This nanobody is aimed at a helical patch of a histidine kinase from a Planctomycetota bacterium. The patch poses a mixed chemical problem. Small and greasy side chains (alanines, leucines and a methionine) offer flat nonpolar surface, while a histidine, several glutamates and an arginine sit among them and demand polar or charged partners. A binder has to cover the first group without leaving the second unanswered.

Structures and outcomes alike are computed, not measured: they are a model's own estimate of how well each interface holds together, and whether any of these designs really binds is unknown.

Target sequence: MKRQTDAHLEALKQELRVTINELNLLHHPVYPGDPKRIREMELMVAELRQAIGERRALLNAPAPSTPHPG

Starting nanobody sequence: EVQLVESGGGLVQAGGSLRLSCVASGIISRTSDMAWYRQPPGNERDWVATIIGRLILYADSVKGRFTVSRDNAKNTLYLQMNSLEPEDTATYYCWDDSRRIWGQGTLVTVSS

Computed backbone of the complex, before any changes:
Amino acid sequence: MKRQTDAHLEALKQELRVTINELNLLHHPVYPGDPKRIREMELMVAELRQAIGERRALLNAPAPSTPHPG
Amino acid sequence: EVQLVESGGGLVQAGGSLRLSCVASGIISRTSDMAWYRQPPGNERDWVATIIGRLILYADSVKGRFTVSRDNAKNTLYLQMNSLEPEDTATYYCWDDSRRIWGQGTLVTVSS
């Protein structure tokens, strides 16, 4: 097992950060965003958090067997 | 029989394009969280791209050149590969996160 960063996990974490930053801008007190856009971004945050958790769990598990044909 | 079946691989010259398909068959074909990976000859499987709901994420090495799309009516995930380079030579695999299963793979060979 490599002790290096996992590119998939890092991409998920980066996208979460970007999405949260954009969501915060949509909650601007003077120029609030479209409510549909806010709900969509909240869903994206939830999906990203779940995917990050699932990826971390997979990376911490014992080496899984590879798929076999048939 | 539950399977992911990739197709569309082949031999192509550098600079060329290919479109891969991954058809999900069987009783649990849900396409909400799926991914493409690739395994270059003699190397480990590398992450290529992931689709999560409406989000599509790409590895840096393919960003701008590869595009993922999905046809939910056909239970099919696509990988459009443009501007192919010899370093893209690999067996490409589809991954279904909900079942934790791999497809059998489709070979892409990019010649210089």

Residues are numbered sequentially along each chain, not by an antibody scheme. In the starting model, the binder's framework residues Tyr37 and Trp47 meet the target's first helix, Tyr37 by a hydrogen bond to His8 and Trp47 by contact with Ala7, His8 and Ala11. In CDR2, Thr50 hydrogen-bonds to His8, Arg54 forms a salt bridge with Glu40, Leu55 covers Met44 and Leu48, and Leu57 lies against Ala11, Leu12 and Glu15. In CDR3, Asp97 sits near Glu54, a residue of the same charge.

### Candidate 1: D33Q/G53N/D97E

The swaps fall in CDR1, CDR2 and CDR3, one in each. Predicted affinity increases by a large margin, and all three are carried forward. Asp33 had no steady partner; Gln33 hydrogen-bonds to His8, Glu54 and the backbone of Ala51. Gly53 only grazed Glu47, whereas Asn53 hydrogen-bonds to it. Glu97 now forms a salt bridge with Arg55, where Asp97 had faced Glu54. The extra length of glutamate probably helps it reach the arginine. The whole pose also shifts, bringing Trp95 onto Leu58 and Ser98 into a hydrogen bond with Glu54, so the gain cannot be divided among the swaps.

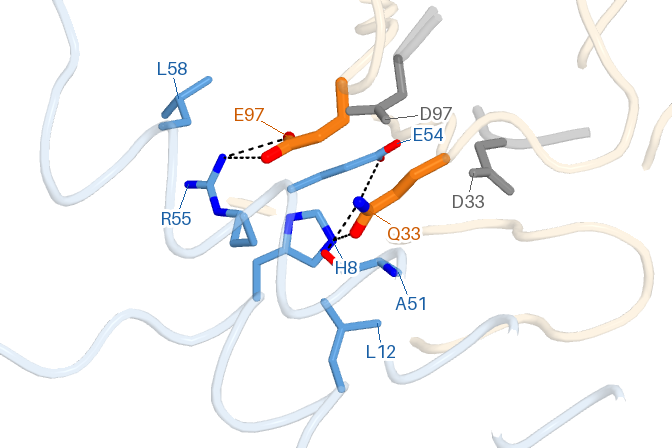
D33Q and D97E near target residues His8, Ala51, Glu54 and Arg55, with the old side chains in gray, the new ones in orange and the target's residues in blue. Dashes in these pictures mark polar contacts in a single prediction; the description keeps to bonds found in a majority of the models.

### Candidate 2: L55Y/R100K

One swap is in CDR2, the other in CDR3. Together they are expected to hurt badly, and the best design so far is unchanged. Leu55 had covered Leu48 and Arg100 had lain against Leu58. With Tyr55 and Lys100 the model settles on no reliable placement, so no new contacts can be read. Tyrosine is bulkier and more polar than leucine, which may suit this nonpolar spot less well, but the pair does not show which swap does the harm.

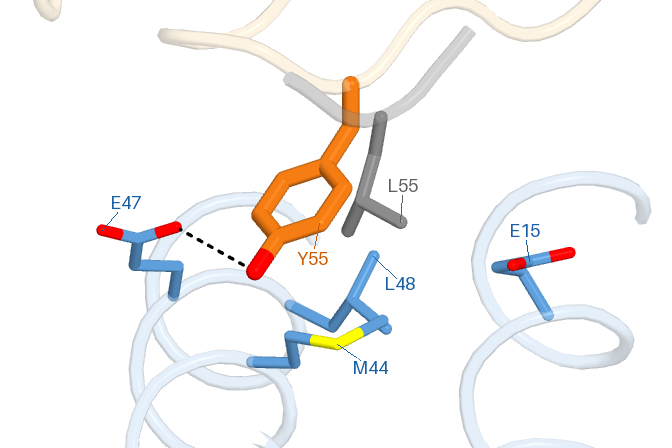
L55Y beside target residues Glu15, Met44, Glu47 and Leu48.

### Candidate 3: R30L/I52V

These swaps are in CDR1 and CDR2. The candidate ranks higher than the best design so far and replaces it, so Leu30 and Val52 are both kept. Position 30 has no steady target contact before or after. At position 52, isoleucine touched Ala51; the slightly smaller valine touches Ala51 and Glu47. Gln33 meanwhile loses its packing against His8, though not its hydrogen bond. These small changes do not clearly explain the improvement, and neither swap can claim it.

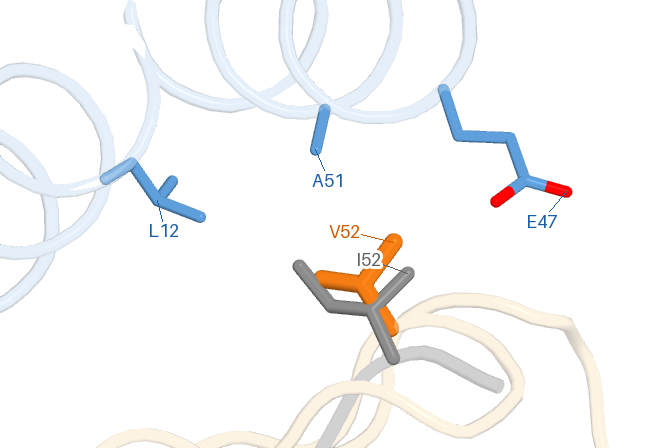
I52V next to target residues Leu12, Glu47 and Ala51.

### Candidate 4: R100I

A single CDR3 swap replaces a charged side chain with a nonpolar one. Predicted binding is weaker, and Arg100 stays. Both residues rest against Leu58, and Glu97 even gains contact with that leucine. What disappears is the hydrogen bond from Gln33 to His8. Contact with Leu58 is therefore not all that matters at position 100; the loss of arginine's charge and polarity may disturb the arrangement around it.

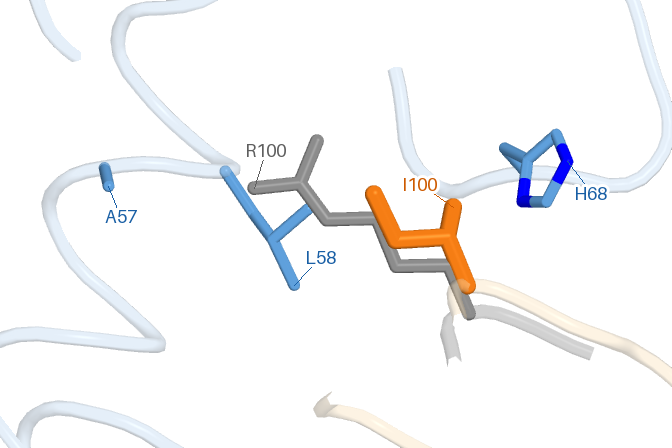
R100I beside target residues Ala57, Leu58 and His68.

### Candidate 5: E97Y

This CDR3 swap exchanges an acid for a large, neutral aromatic. The calculation disfavors it strongly, and Glu97 is retained. In the best design so far, Glu97 packs against Arg55, forms a salt bridge with it and hydrogen-bonds to its backbone. The tyrosine version yields no dependable pose. Because this is the only change, the loss belongs to position 97, and the likeliest reason is that tyrosine carries no negative charge to pair with Arg55.

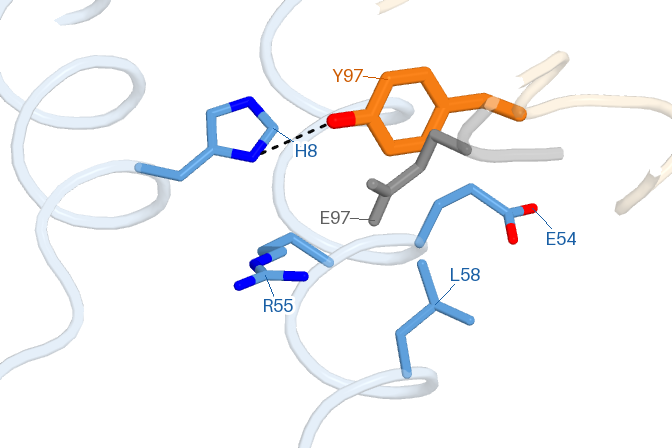
E97Y near target residues His8, Glu54, Arg55 and Leu58.

### Candidate 6: Q33E/L57I/S98H

The three swaps are spread over CDR1, CDR2 and CDR3. The set ranks lower, and none is adopted. Ile57 keeps Leu57's contacts with Ala11, Leu12 and Glu15, and His98 keeps Ser98's hydrogen bond to Glu54. Position 33 changes more: Gln33's hydrogen bonds to His8, Glu54 and Ala51's backbone are gone, and Glu33 sits close to Glu54. Repulsion between those two acids is a plausible cause. Val52 also loses Glu47, and Glu97 loses its packing on Arg55, so the blame stays shared.

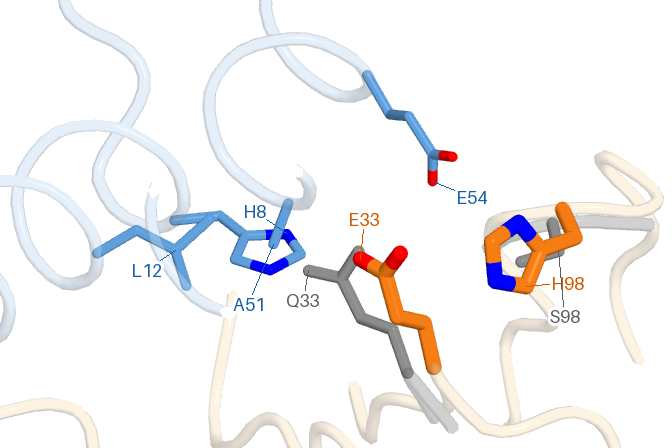
Q33E and S98H around target residues His8, Leu12, Ala51 and Glu54.

### Candidate 7: A35H

Here a small CDR1 side chain becomes a much larger, polar one. Predicted affinity decreases sharply, and Ala35 remains. The alanine makes only light contact with the target's His8. With histidine in its place, the interface is no longer modelled with any confidence. As the sole swap, it isolates the effect: this position appears to have little tolerance for added bulk.

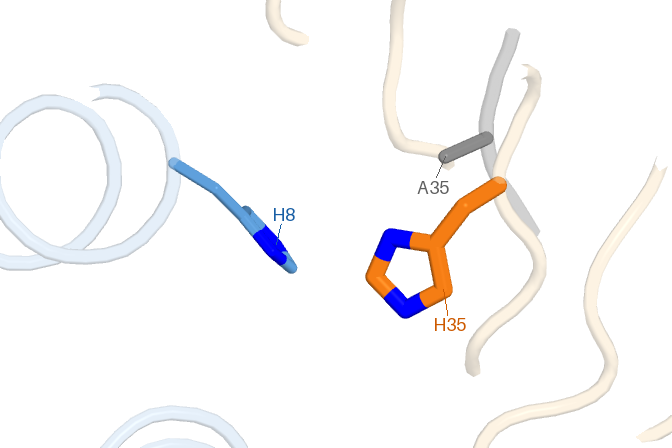
A35H facing target residue His8.

### Candidate 8: T50L/W95M/E97R

One CDR2 swap joins two in CDR3. The combination is expected to hurt severely, and the best design so far stands. Thr50 had hydrogen-bonded to His8, Trp95 had covered Leu58, and Glu97 had held Arg55. The model offers no trustworthy arrangement for the replacements. Arg97 would present a positive charge to the positive Arg55, a likely source of trouble, but leucine at 50 and methionine at 95 may contribute as well.

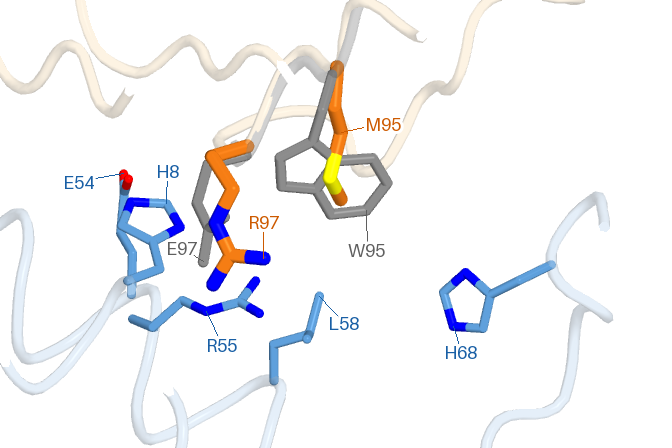
E97R and W95M laid onto the earlier design's pose, with target residues Glu54, Arg55, Leu58 and His68.

### Candidate 9: L55A/R100S

Both swaps, in CDR2 and CDR3, shorten the side chain. Predicted binding is far weaker, and neither is kept. Leu55 had been lying against Glu15 and Leu48, and Arg100 against Leu58. No firm placement emerges for Ala55 or Ser100. Smaller side chains leave less surface to cover the target, which fits the result, though the two losses cannot be separated.

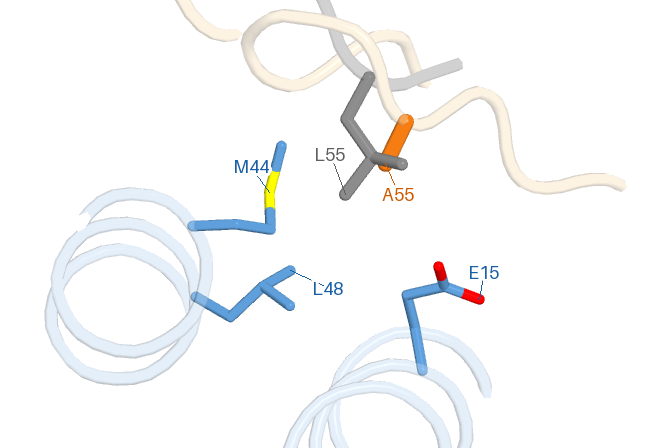
L55A beside target residues Glu15, Met44 and Leu48.

### Candidate 10: T50D/L57P/S98N

Two CDR2 swaps are combined with one in CDR3. The calculation places this candidate far below the best design so far, which is left as it was. At stake are Thr50's hydrogen bond to His8, Leu57's cover over Ala11, Leu12 and Glu15, and Ser98's hydrogen bond to Glu54. None can be traced in the new model, whose pose is unreliable. Proline restricts the backbone and may upset the loop, but the trial does not isolate it.

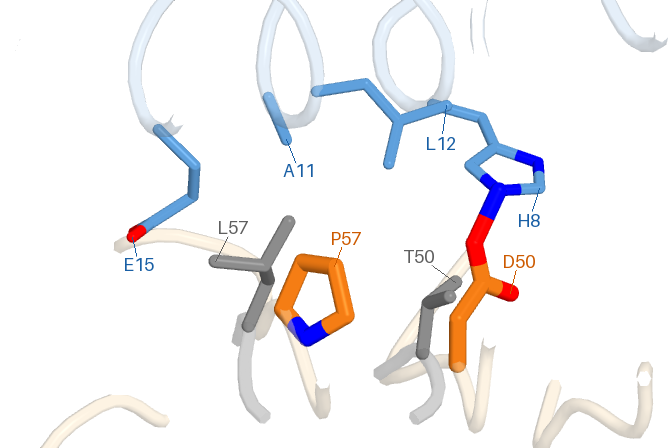
L57P and T50D near target residues His8, Ala11, Leu12 and Glu15.

### Candidate 11: T50N/N53D/E97D

The first two swaps are in CDR2, the third in CDR3. Predicted affinity drops steeply, so all three are set aside. Thr50 had bonded to His8, Asn53 to Glu47, and Glu97 to Arg55. The new pose is too uncertain to show what replaces them. Asp53 would bring a negative charge towards Glu47, which could be unfavorable; Asp97 keeps the charge of glutamate but is shorter. Any of the three could be responsible.

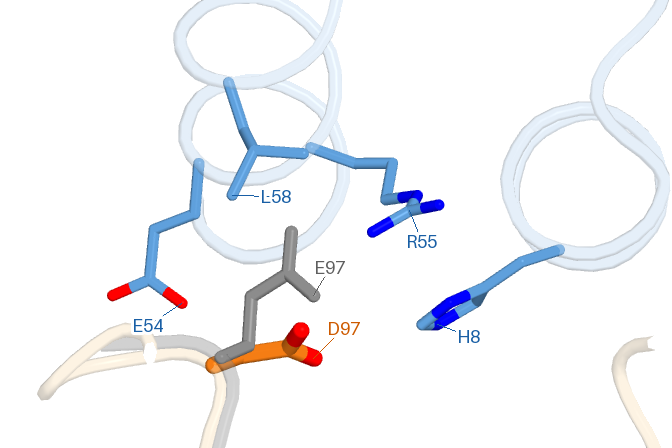
E97D laid onto the earlier design's pose, with target residues His8, Glu54, Arg55 and Leu58.

### Candidate 12: A35L/T50L/R100K

CDR1, CDR2 and CDR3 each receive one swap. The candidate ranks much lower, and the best design so far persists. This time the new contacts are visible. Leu35 meets His68 and Pro69, Leu50 touches His8 and Pro69, and Lys100 has no steady partner. Tyr37 loses its hydrogen bonds to His8 and Arg55, while Trp47 loses His8. The bulkier leucines may be displacing the framework's contacts; greasy contact with Pro69 does not make up for them.

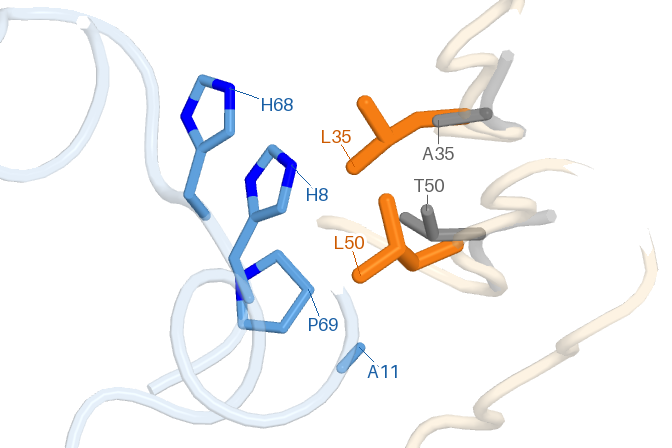
A35L and T50L, with the old binder laid onto the new pose, near target residues His8, Ala11, His68 and Pro69.

### Candidate 13: W95D

A large aromatic in CDR3 gives way to a small acid. This swap alone is strongly disfavored by the calculation, and Trp95 is retained. Trp95 had covered Leu58; Asp95 finds no steady target contact. Gln33 also loses its hydrogen bonds to His8 and to Ala51's backbone, and Glu97 no longer packs on Arg55. A charged aspartate is a poor substitute for broad nonpolar surface against a leucine, which probably accounts for much of the damage.

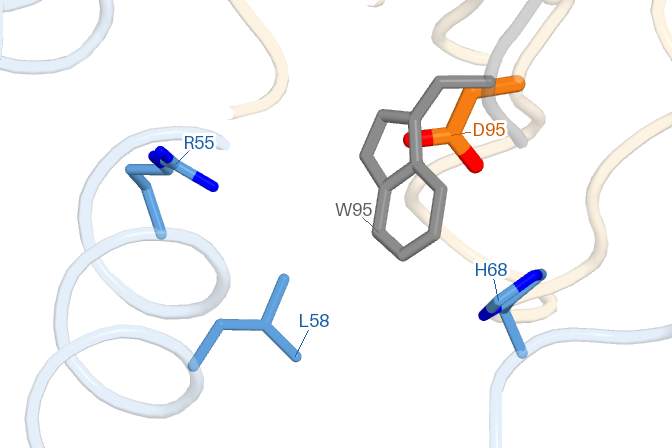
W95D next to target residues Arg55, Leu58 and His68.

### Candidate 14: L57Y/E97T

The pair joins CDR2 and CDR3. It is expected to hurt greatly, and both original residues stay. Leu57 had lain against Ala11, Leu12 and Glu15, and Glu97 had been paired with Arg55. The replacements have no clear placement. Threonine, like the tyrosine tried earlier at 97, lacks the charge needed for a salt bridge, so that swap is a probable contributor. What Tyr57 does remains open.

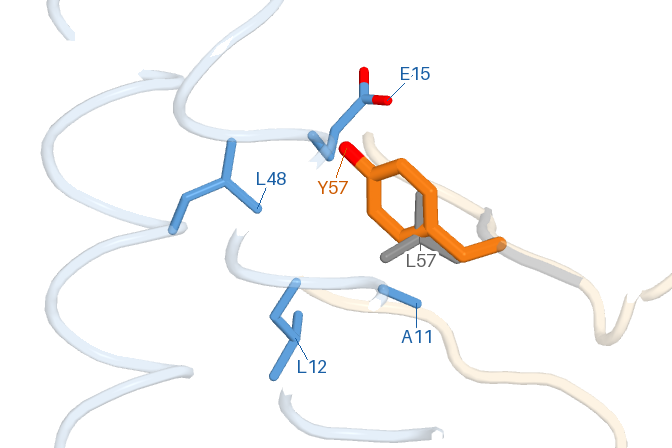
L57Y laid onto the earlier design's pose, with target residues Ala11, Leu12, Glu15 and Leu48.

### Candidate 15: Q33V/R100V

Valine enters at one position in CDR1 and one in CDR3. Predicted binding is much weaker, and the best design so far holds its place. Gln33's hydrogen bonds to His8, Glu54 and Ala51's backbone had been a polar anchor, and Arg100 had touched Leu58. No convincing pose survives. Valine's side chain cannot form hydrogen bonds, a likely handicap at 33, while the earlier isoleucine result suggests that losing Arg100 also costs something.

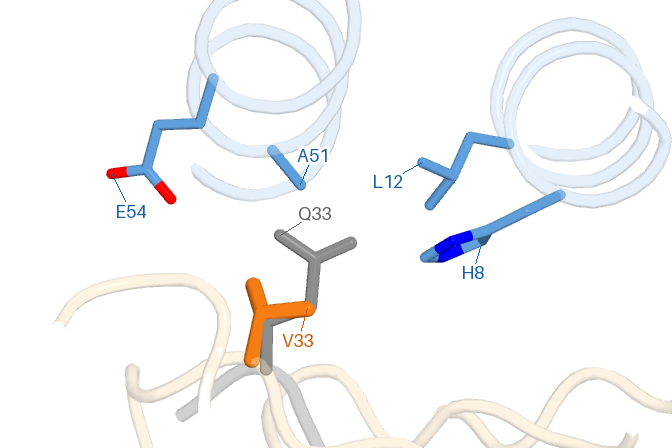
Q33V near target residues His8, Leu12, Ala51 and Glu54.

### Candidate 16: T50L/L55Q

Both swaps are in CDR2: one makes a polar position greasy, the other a greasy position polar. The candidate falls far behind, and neither swap is taken up. Thr50 had hydrogen-bonded to His8, and Leu55 had covered Glu15 and Leu48. The calculation gives no secure position for their replacements. Leucine cannot supply threonine's side-chain hydrogen bond, and glutamine is less suited to lying on Leu48, so each may hurt.

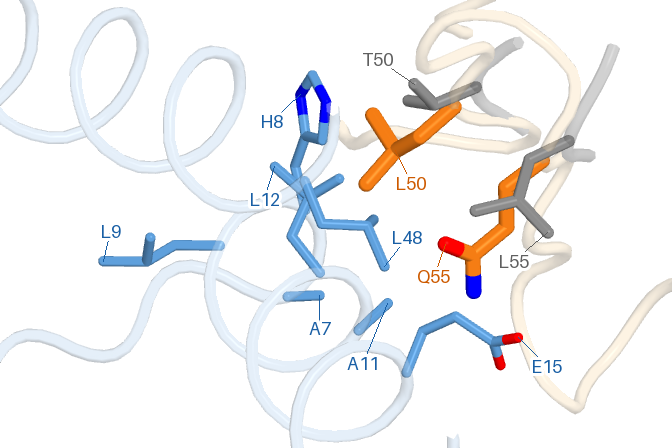
L55Q and T50L laid onto the earlier design's pose, with target residues His8, Ala11, Glu15 and Leu48.

### Candidate 17: T50D/L55R/E97D

Two CDR2 swaps and one CDR3 swap all involve charge or its reach. Predicted affinity decreases by a wide margin, and the best design so far is not displaced. The contacts at risk are Thr50 with His8, Leu55 with Glu15 and Leu48, and Glu97 with Arg55. Their fate is unclear because the pose is not dependable. Placing a charged arginine where leucine had met Leu48 is probably costly, but the shared outcome proves nothing about it alone.

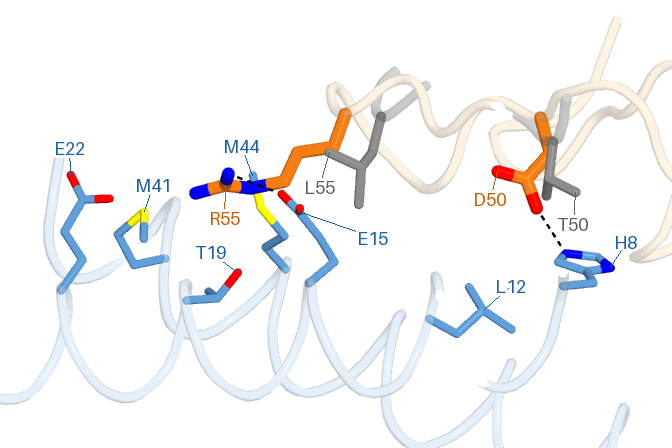
L55R and T50D near target residues His8, Leu12, Glu15 and Met44.

### Candidate 18: T31S

A single CDR1 swap removes one methyl group and keeps the hydroxyl. It is favored by the calculation and becomes the best design so far, carrying Ser31 forward. Neither threonine nor serine has a steady contact with the target, and no other contact is seen to change. The contacts therefore do not explain the gain.

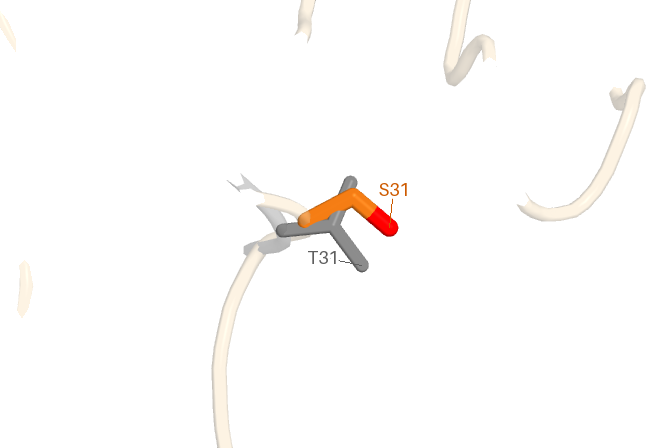
T31S in CDR1, where no target residue lies close enough to be drawn.

### The resulting design

The best design overall is the one carrying T31S on top of D33Q/G53N/D97E and R30L/I52V. Its predicted binding is far stronger than that of the starting nanobody, and its interface is modelled with confidence.

Final nanobody sequence: EVQLVESGGGLVQAGGSLRLSCVASGIISLSSQMAWYRQPPGNERDWVATIVNRLILYADSVKGRFTVSRDNAKNTLYLQMNSLEPEDTATYYCWDESRRIWGQGTLVTVSS

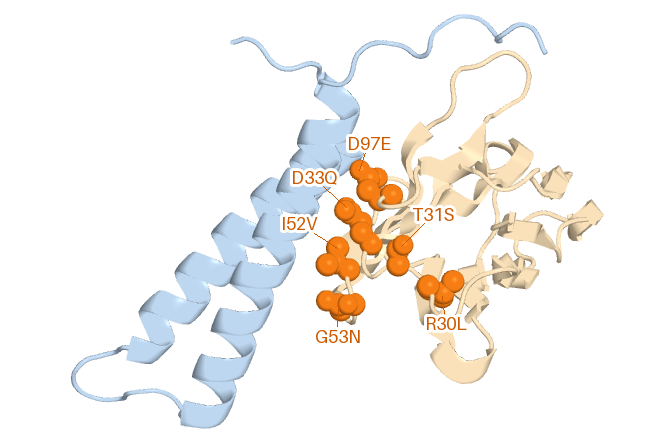
The whole final complex, with the target in pale blue, the binder in pale orange and the side chains that differ from the start as orange spheres.

### What this target wants from a binder

The predictions favor a binder that matches each part of the patch in kind. The clearest lessons come from single swaps. Position 97 wants a glutamate to pair with Arg55: tyrosine alone is heavily penalized, and threonine, arginine and the shorter aspartate appear only in failed combinations. Position 95 wants a broad nonpolar side chain over Leu58; aspartate fails there alone, and methionine fails in company. Position 35 wants to stay small. Position 100 favors arginine, since isoleucine ranks lower even while touching Leu58.

Other lessons are less certain because swaps came together. Glutamine at 33 suits the polar group of His8, Glu54 and Ala51's backbone, while glutamate and valine both sit in weaker candidates. Threonine at 50 answers His8, and every set replacing it with leucine, aspartate or asparagine does badly. Leucine at 55 covers Leu48, with no tested alternative succeeding. At 57, leucine covers Ala11 and Leu12; isoleucine keeps those contacts, but its own effect is unresolved. Asparagine at 53 offers Glu47 a hydrogen bond without adding negative charge.

Tyr37 and Trp47 were never varied, yet their contacts around His8 are worth protecting. The things to avoid are acids facing Glu47 or Glu54, a positive charge facing Arg55, and bulk at position 35. The gains that came with R30L/I52V and T31S are a reminder that some predicted improvements have no visible cause at the interface.